The starting design is an 89-residue minibinder that lays its second and third helices against an acyl carrier protein from Eubacteriales. Every complex described here is a computed model, and every binding outcome is a prediction drawn from such models.

Target sequence: MVELERVQQLLAMASPKEIEEITPEKHLISDLEMDSFGLMEVVMAFEDEFGVEIPDRDLRLLDTVEDVLIYLEDKTGTQHMPARVF

Starting binder sequence: PSPEEDRELFAREEPKLLALRAEAAREAKEKGDPAAAALAEKLRRELDMAPELAEIFGMTPGQVLAQVNRRLAELLRRHRRERRARGLN

Structure prediction before any mutation:
């Protein structure tokens, strides 16, 4: 459900970096050079694209691109998929 | 900035954000414009996010609010120009 390519496309809208530089280990702020407005826009874009809600206190969990992927996969799994997965 | 200076900045900027939100909501209601309604919701959400954004970026809440207000005002002005260009009203 959550594709790396889709996440990369959304992150690239708020970063001066090319999509090819947006790899899982990159930090959103220090490596991808996002500012507070950019992070806000991207979080809202994730919510719209993946049909999830991201509480404000969860923003600190989104440190790297991999963190974003893990977070969104968890949110889409708990909000859109059957809950009977262990 | 000192805690006192930030409190004054926040007190100055918070009414601006509320005014921007009210303006967007009025346009959504008056013109039936879904894009203006979406902007109003975005403005509300961004106020809720300001404390976390401040922590993440090493800024004060007043500084975050000032930055958000500046960029959202530009976004609202751009939205109005686009509406005019598309003939939507």
């Amino acid at each position: 459900m959550v594709e790396l390519e889709r996440v990369q496309q959304l992150l690239a809208m708020a970063s001066p970096k090319e999509i090819e530089e947006i790899t899982p280990e990159k930090h959103l702020i220090s490596d991808l050079e996002m500012d507070s407005f950019g992070l806000m826009e991207v979080v809202m874009a994730f919510e719209d694209e993946f049909g999830v809600e991201i509480p404000d206190r969860d923003l600190r969990l989104l440190d790297t691109v991999e963190d974003v992927l893990i977070y969104l996969e968890d949110k889409t799994g708990t909000q859109h998929m059957p809950a009977r997965v262990f | 900035p000192s805690p006192e200076e930030d409190r004054e900045l926040f007190a100055r900027e918070e009414p601006k954000l509320l005014a921007l939100r009210a303006e967007a909501a009025r346009e959504a209601k008056e013109k039936g414009d879904p894009a203006a309604a979406a902007l109003a919701e975005k403005l509300r959400r961004e106020l809720d996010m300001a404390p976390e954004l401040a922590e993440i970026f090493g800024m004060t809440p007043g500084q975050v609010l000032a930055q958000v207000n500046r960029r959202l005002a530009e976004l609202l002005r751009r939205h109005r120009r686009e509406r005019r260009a598309r003939g939507l009203n």

Helix 2 supplies most of the interface, running from binder Lys42, beside target Glu41 and Met44, to binder Phe57, near target Ile29 and Leu39. On helix 3, binder Gln67 hydrogen-bonds to target Ser36, while binder Arg71 and Leu72 cover target Phe37. Each round mutates the parent, meaning the best design so far.

## Round 1: Phe57Gly

Binder Phe57 rests against target Ile29, Met34, Asp35, Ser36 and Leu39. Replacing it with glycine is predicted to be severely damaging, and the parent stays. The binder can no longer be placed reliably, suggesting that the ring anchors this end of helix 2.

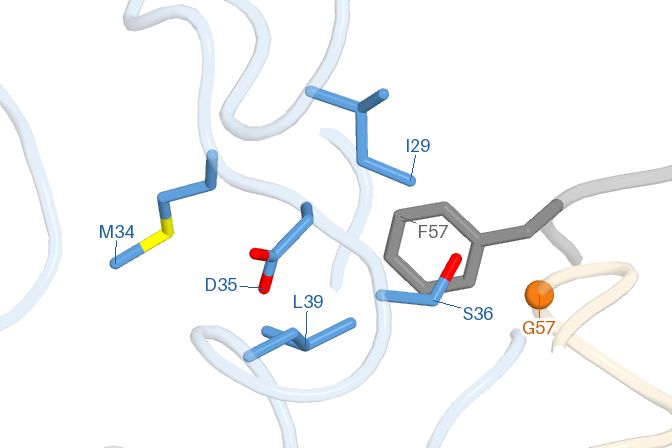
Phe57Gly beside target Ile29, Met34 and Leu39, with the old side chain gray, the new one orange and target residues blue. Only one of the repeated predictions is pictured each time, with dashes for its possible hydrogen bonds; the description keeps to bonds found in a majority of the models.

## Round 2: Lys42Gln

Binder Lys42 forms a salt bridge with target Glu41 and leans on Met44. With glutamine, predicted binding is greatly improved, making this the parent. Gln42 contacts target Phe37, Met40, Glu41 and Met44 and hydrogen-bonds to the Phe37 backbone. This largely nonpolar patch probably suits an uncharged side chain better.

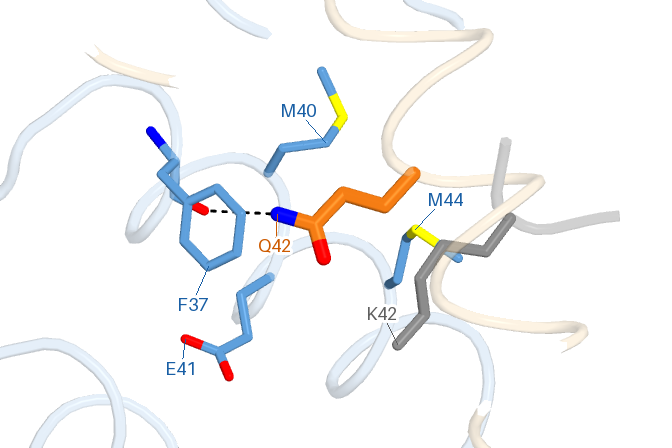
Lys42Gln among target Phe37, Met40, Glu41 and Met44.

## Round 3: Gln42Met and Glu46Asn

Binder Gln42 occupies that patch, and Glu46 touches target Met40. The pair reduces predicted binding and is dropped. Met42 retains only target Phe37 and Met44, while Asn46 still meets Met40. Thinner contact at position 42 may contribute, but the two effects cannot be separated.

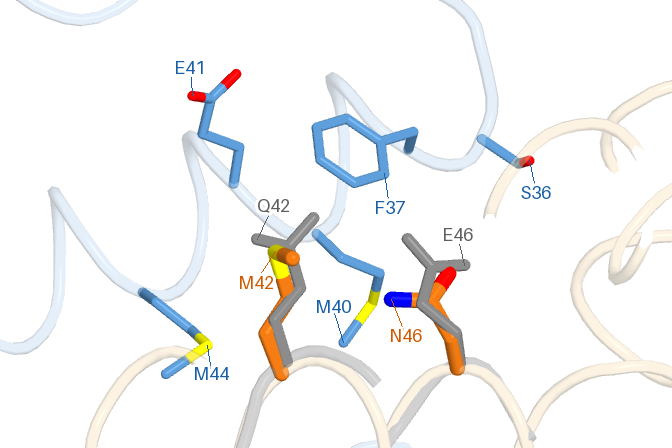
Gln42Met and Glu46Asn near target Phe37, Met40 and Met44.

## Round 4: Met49Phe and Val64Met

Binder Met49 lies against target Met40, Asp56 and Leu59, while Val64, on helix 3, grazes target Ser36. These mutations are predicted to be damaging, so the parent stands. Phe49 keeps the same partners and Met64 finds no lasting one. Binder Gln42 loses its hydrogen bond and Met40 contact, perhaps because added bulk shifts the helix.

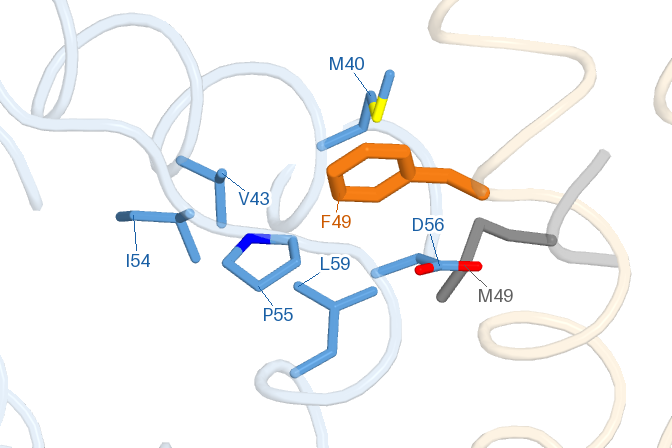
Met49Phe facing target Met40, Asp56 and Leu59.

## Round 5: Gln42Leu and Leu72Gly

Binder Gln42 bonds to the backbone of target Phe37, a residue that binder Leu72 also contacts. The combination is predicted to be advantageous and becomes the parent. Leu42 keeps glutamine's neighbors without the hydrogen bond, Gly72 hardly reaches Phe37, and binder Glu46 gains a hydrogen bond to target Ser36. Leucine plausibly suits the nonpolar patch, though neither mutation is tested alone.

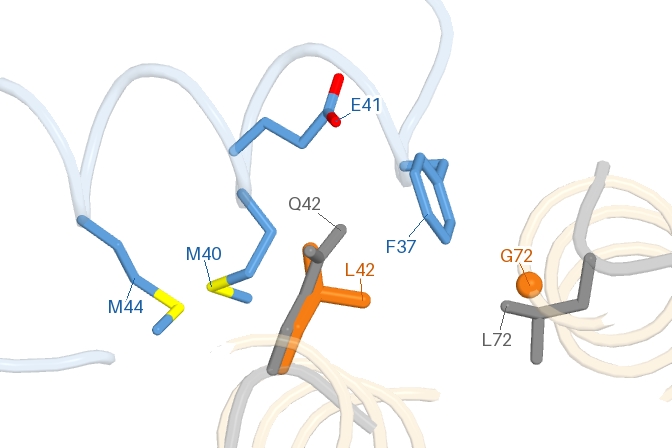
Gln42Leu and Leu72Gly around target Phe37, Met40 and Met44.

## Round 6: Glu52Leu

In this parent, binder Glu52 only brushes target Arg60. Predicted binding is essentially unchanged by leucine, and the parent is kept. Leu52 settles against Arg60 as binder Ile56 loses it, which may amount to an even trade.

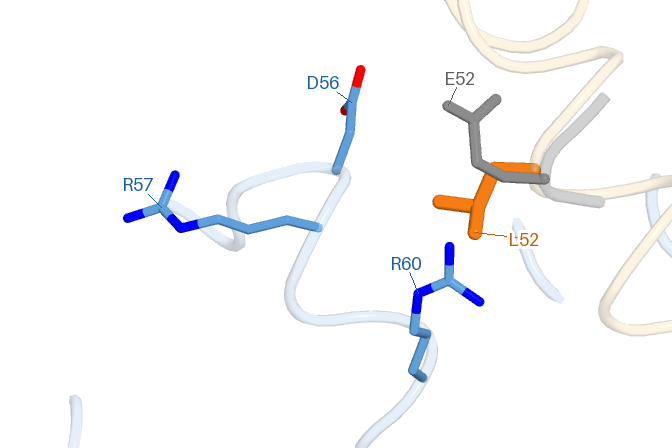
Glu52Leu beside target Asp56, Arg57 and Arg60.

## Round 7: Met49Ala

Binder Met49 now contacts just target Asp56. Alanine is predicted to be tolerated, without displacing the parent. Ala49 still touches Asp56, and binder Glu52 and Leu53 pick up target Asp56 and Leu59, respectively. The long side chain appears dispensable.

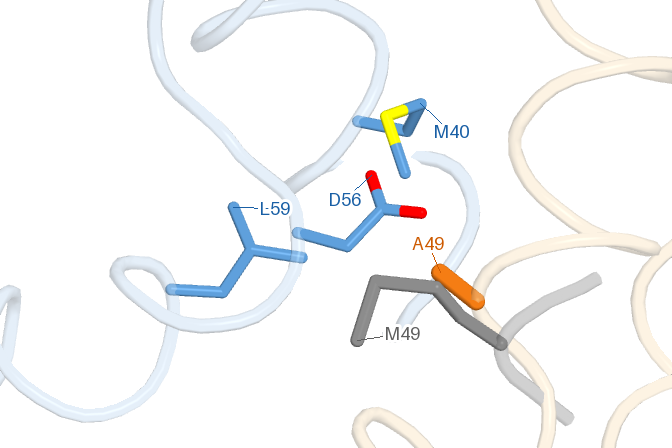
Met49Ala with target Met40, Asp56 and Leu59.

## Round 8: Phe57Tyr and Arg71Tyr

Binder Phe57 sits on target Ile29, Asp35, Ser36 and Leu39; Arg71 covers target Phe37 and forms salt bridges with Asp35 and Glu41. Predicted binding is sharply reduced, and both mutations are discarded. Tyr57 adds hydrogen bonds to the target backbone from Met34 to Ser36, but Tyr71 keeps only Phe37. Lost charge pairing or the cost of burying a hydroxyl could be responsible.

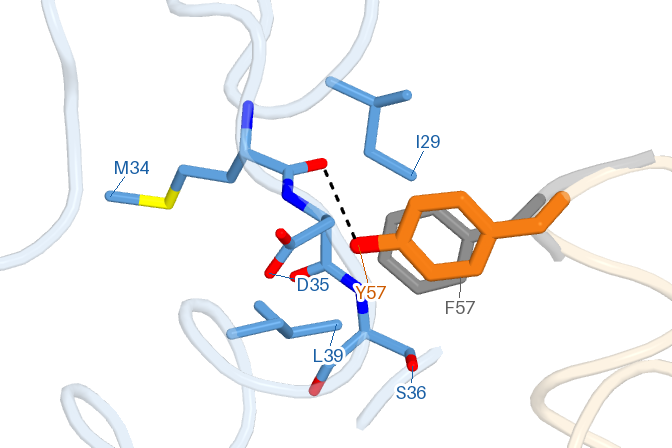
Phe57Tyr against target Met34, Asp35 and Ser36.

## Round 9: Glu41Asp and Met49Arg

The binder's own Glu41 touches target Met44, and its Met49 touches target Asp56. This pair is predicted to be damaging and is set aside. Both contacts persist, and Arg49 even adds a salt bridge to Asp56, so the contacts do not explain the result.

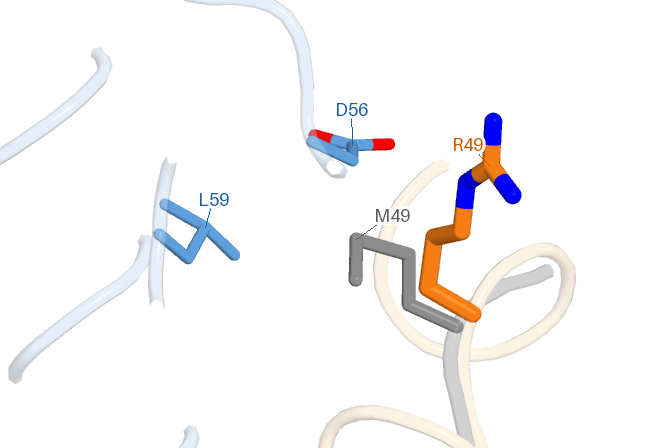
Met49Arg near target Asp56 and Leu59.

## Round 10: Arg45Phe and Val64Ser

Binder Arg45 pairs with target Glu47 and Asp56, hydrogen-bonds to the Ile54 backbone and rests on Met40. Binder Val64 skims target Ser36. Predicted binding falls steeply, leaving the parent in place. No dependable binding arrangement emerges. Losing arginine's polar network is the likelier cause, although Val64Ser may share the blame.

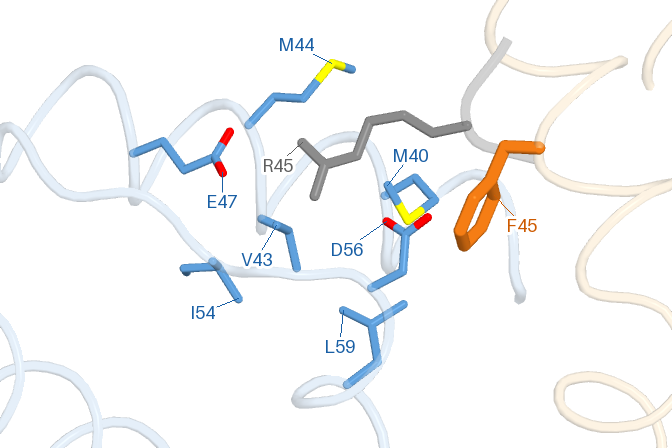
Arg45Phe among target Met40, Glu47, Ile54 and Asp56.

## Round 11: Ala38Gly and Leu53Glu

Binder Ala38 has marginal contact with target Met44, and Leu53 lies on target Ser36. Predicted binding is reduced, so neither mutation is kept. Glu53 hydrogen-bonds to Ser36, but binder Glu46 loses its bond to the target Phe37 backbone. A partly buried charge may be costly, and Gly38, still marginal, may loosen the helix.

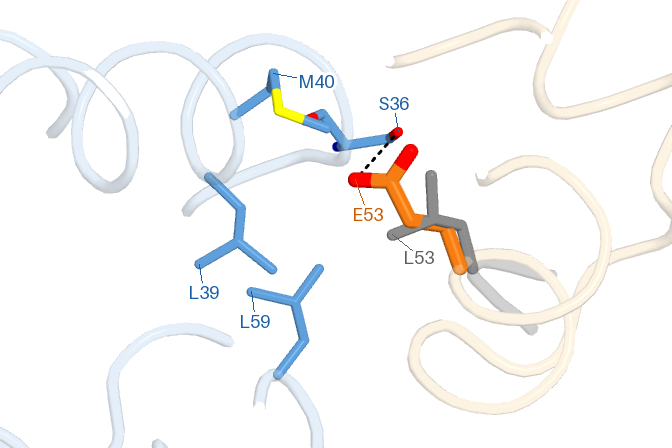
Leu53Glu beside target Ser36, Leu39, Met40 and Leu59.

## Round 12: Ile56Phe and Phe57Arg

Binder Ile56 touches target Arg60, while Phe57 fills the site by target Ile29 and Leu39. Together the mutations are predicted to be highly damaging and are rejected. Phe56 adds target Leu59. Arg57 hydrogen-bonds to target Ser36 but gives up Asp35 and Leu39, and a flexible, charged chain probably replaces the ring poorly.

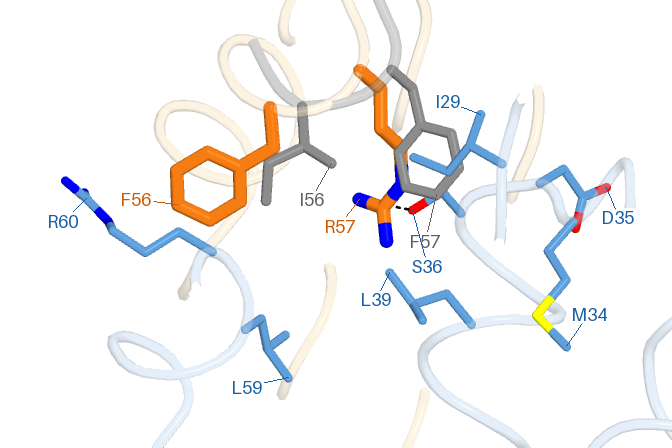
Ile56Phe and Phe57Arg with target Ile29, Ser36, Leu39, Leu59 and Arg60.

## Round 13: Met49Ala and Glu52Leu

Binder Met49 meets target Asp56, and Glu52 lightly touches target Arg60. Combining the two individually neutral mutations improves predicted binding and gives a new parent. Ala49 stays on Asp56, and Leu52 now rests on target Arg57. The smaller residue at 49 may let leucine sit more favorably one helical turn away.

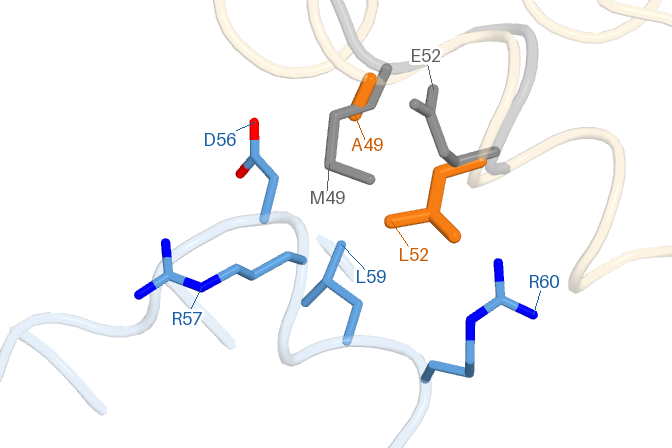
Met49Ala and Glu52Leu facing target Asp56, Arg57 and Arg60.

## Round 14: Glu46Leu

Binder Glu46 hydrogen-bonds to target Ser36 and the Phe37 backbone, and touches Met40. Leucine leaves predicted binding about level, and the parent remains. Leu46 lies against target Phe37 and Met40, so nonpolar contact may compensate for the missing bonds.

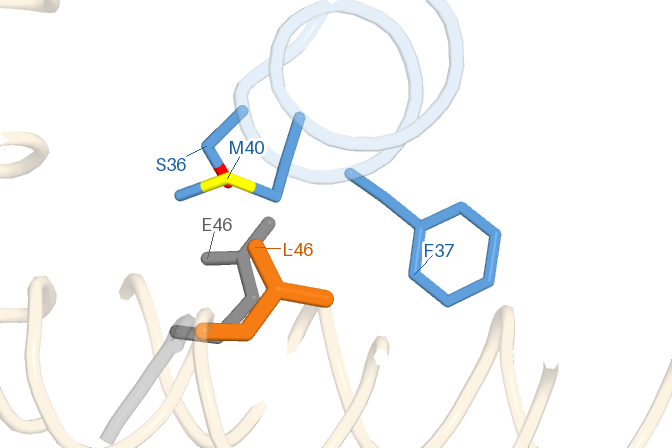
Glu46Leu near target Ser36, Phe37 and Met40.

## Round 15: Glu46His and Leu52Ile

Binder Glu46 makes those same bonds, and Leu52 leans on target Arg57. The pair is predicted to be damaging and goes no further. His46 bonds to target Ser36 but not Phe37, while Ile52 moves to target Asp56. Either shift could matter, as could isoleucine's weaker preference for helices.

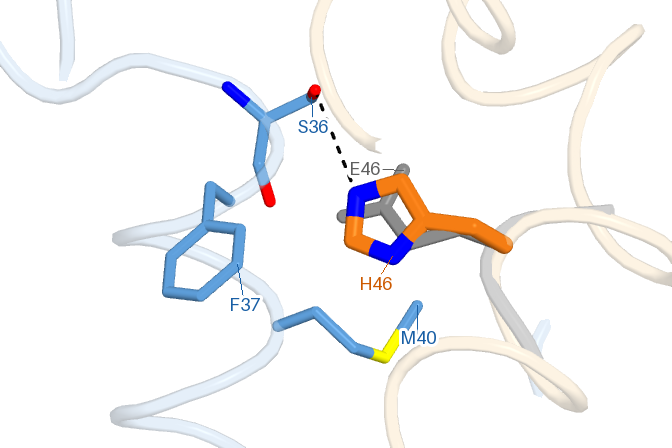
Glu46His beside target Ser36, Phe37 and Met40.

## Round 16: Leu39Phe and Glu55Ala

Binder Leu39 contacts target Phe37, and Glu55 forms a salt bridge with target Arg60. The mutations are predicted to be tolerated but are not carried forward. Phe39 keeps Phe37, while Ala55 has no stable partner. The salt bridge seems to add little, unless the new ring offsets its loss.

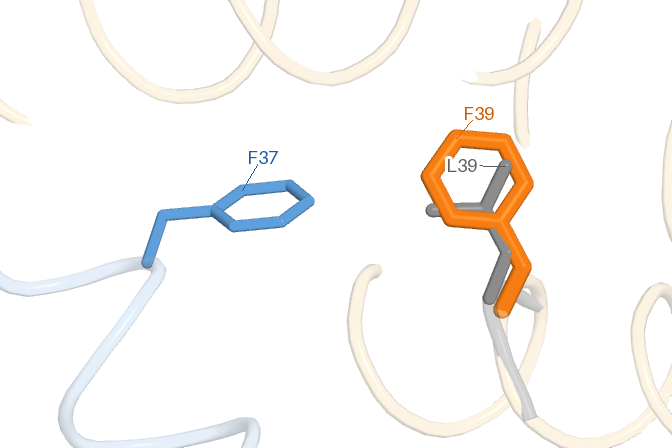
Binder Leu39Phe against target Phe37.

## Round 17: Leu52Gln and Phe57Leu

Binder Leu52 rests on target Arg57, and Phe57 spans target Ile29, Asp35, Ser36 and Leu39. Predicted binding is reduced, and the parent holds. Gln52 switches to target Asp56, and Leu57 falls short of Leu39. Diminished nonpolar contact at either site may explain the decline.

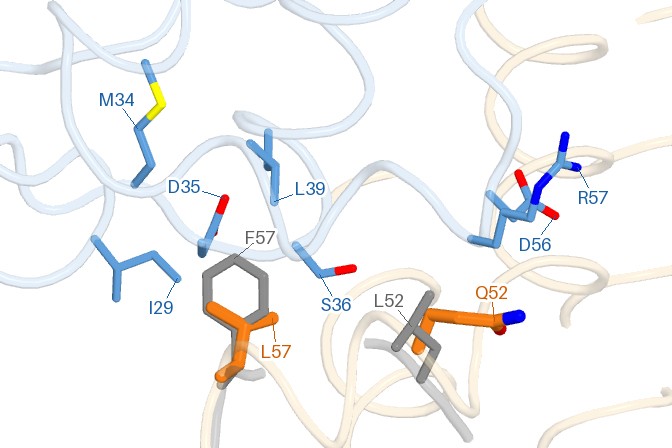
Leu52Gln and Phe57Leu with target Ile29, Leu39, Asp56 and Arg57.

## Round 18: Leu42Phe

Binder Leu42 nestles among target Phe37, Met40, Glu41 and Met44. Phenylalanine is predicted to be damaging, so leucine stays. The ring keeps these neighbors, but binder Leu39 loses target Phe37 and binder Glu46 loses target Ser36, which suggests crowding.

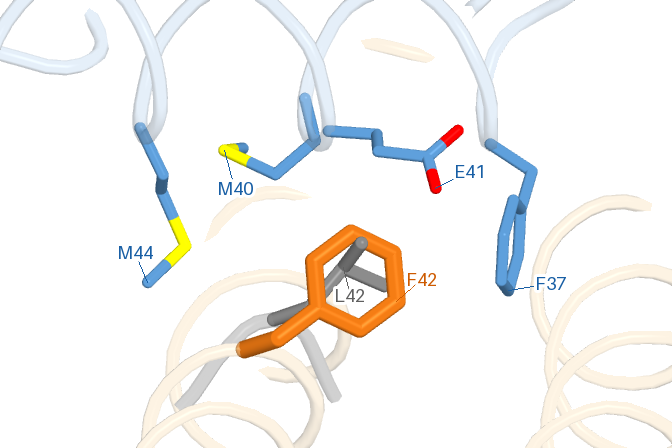
Leu42Phe among target Phe37, Met40, Glu41 and Met44.

## Round 19: Val68Thr

Binder Val68, on helix 3, scarcely reaches target Ser36 and Phe37. Predicted binding is practically unchanged, and the parent is retained. The similarly shaped Thr68 is just as peripheral, which probably explains the indifference.

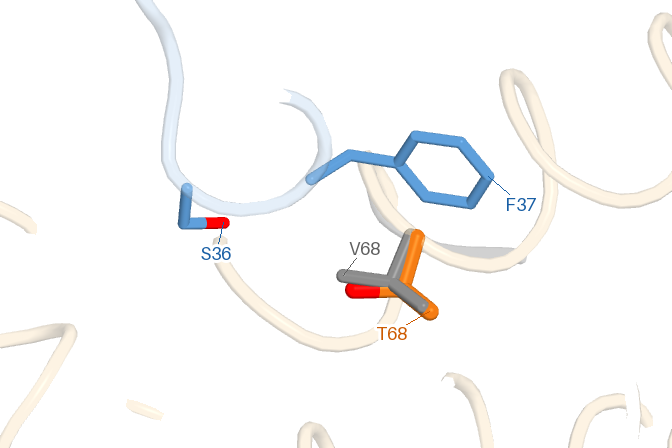
Val68Thr near target Ser36 and Phe37.

## The resulting design

The best design overall comes from round 13 and carries Lys42Leu, Met49Ala, Glu52Leu and Leu72Gly. Its predicted binding is greatly improved over the start, and its interface is modeled with confidence.

Final binder sequence: PSPEEDRELFAREEPKLLALRAEAAREAKEKGDPAAAALAELLRRELDAAPLLAEIFGMTPGQVLAQVNRRGAELLRRHRRERRARGLN

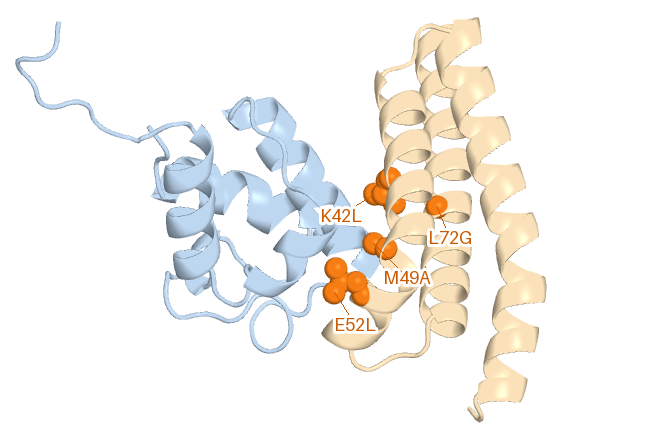
The final complex, with the target pale blue, the binder pale orange and side chains that differ from the start as orange spheres.

The predictions favor a helix held at binder positions 42, 45 and 57. Position 42 prefers a medium, uncharged side chain such as leucine against target Phe37, Met40 and Met44. Arginine suits position 45, pairing with target Glu47 and Asp56, and phenylalanine suits position 57, spanning target Ile29 and Leu39. Alanine at 49 and leucine at 52 help in combination, and position 46 accepts glutamate or leucine. On helix 3, Arg71 appears worth keeping near target Asp35.

The models disfavor lysine or phenylalanine at 42 and glycine at 57. On the less certain evidence of paired mutations, they also argue against other replacements for Phe57, aromatics in place of Arg45 or Arg71, bulkier residues at 49 and a negative charge at 53. Extra hydrogen bonds or salt bridges do not by themselves ensure better predicted binding to this target.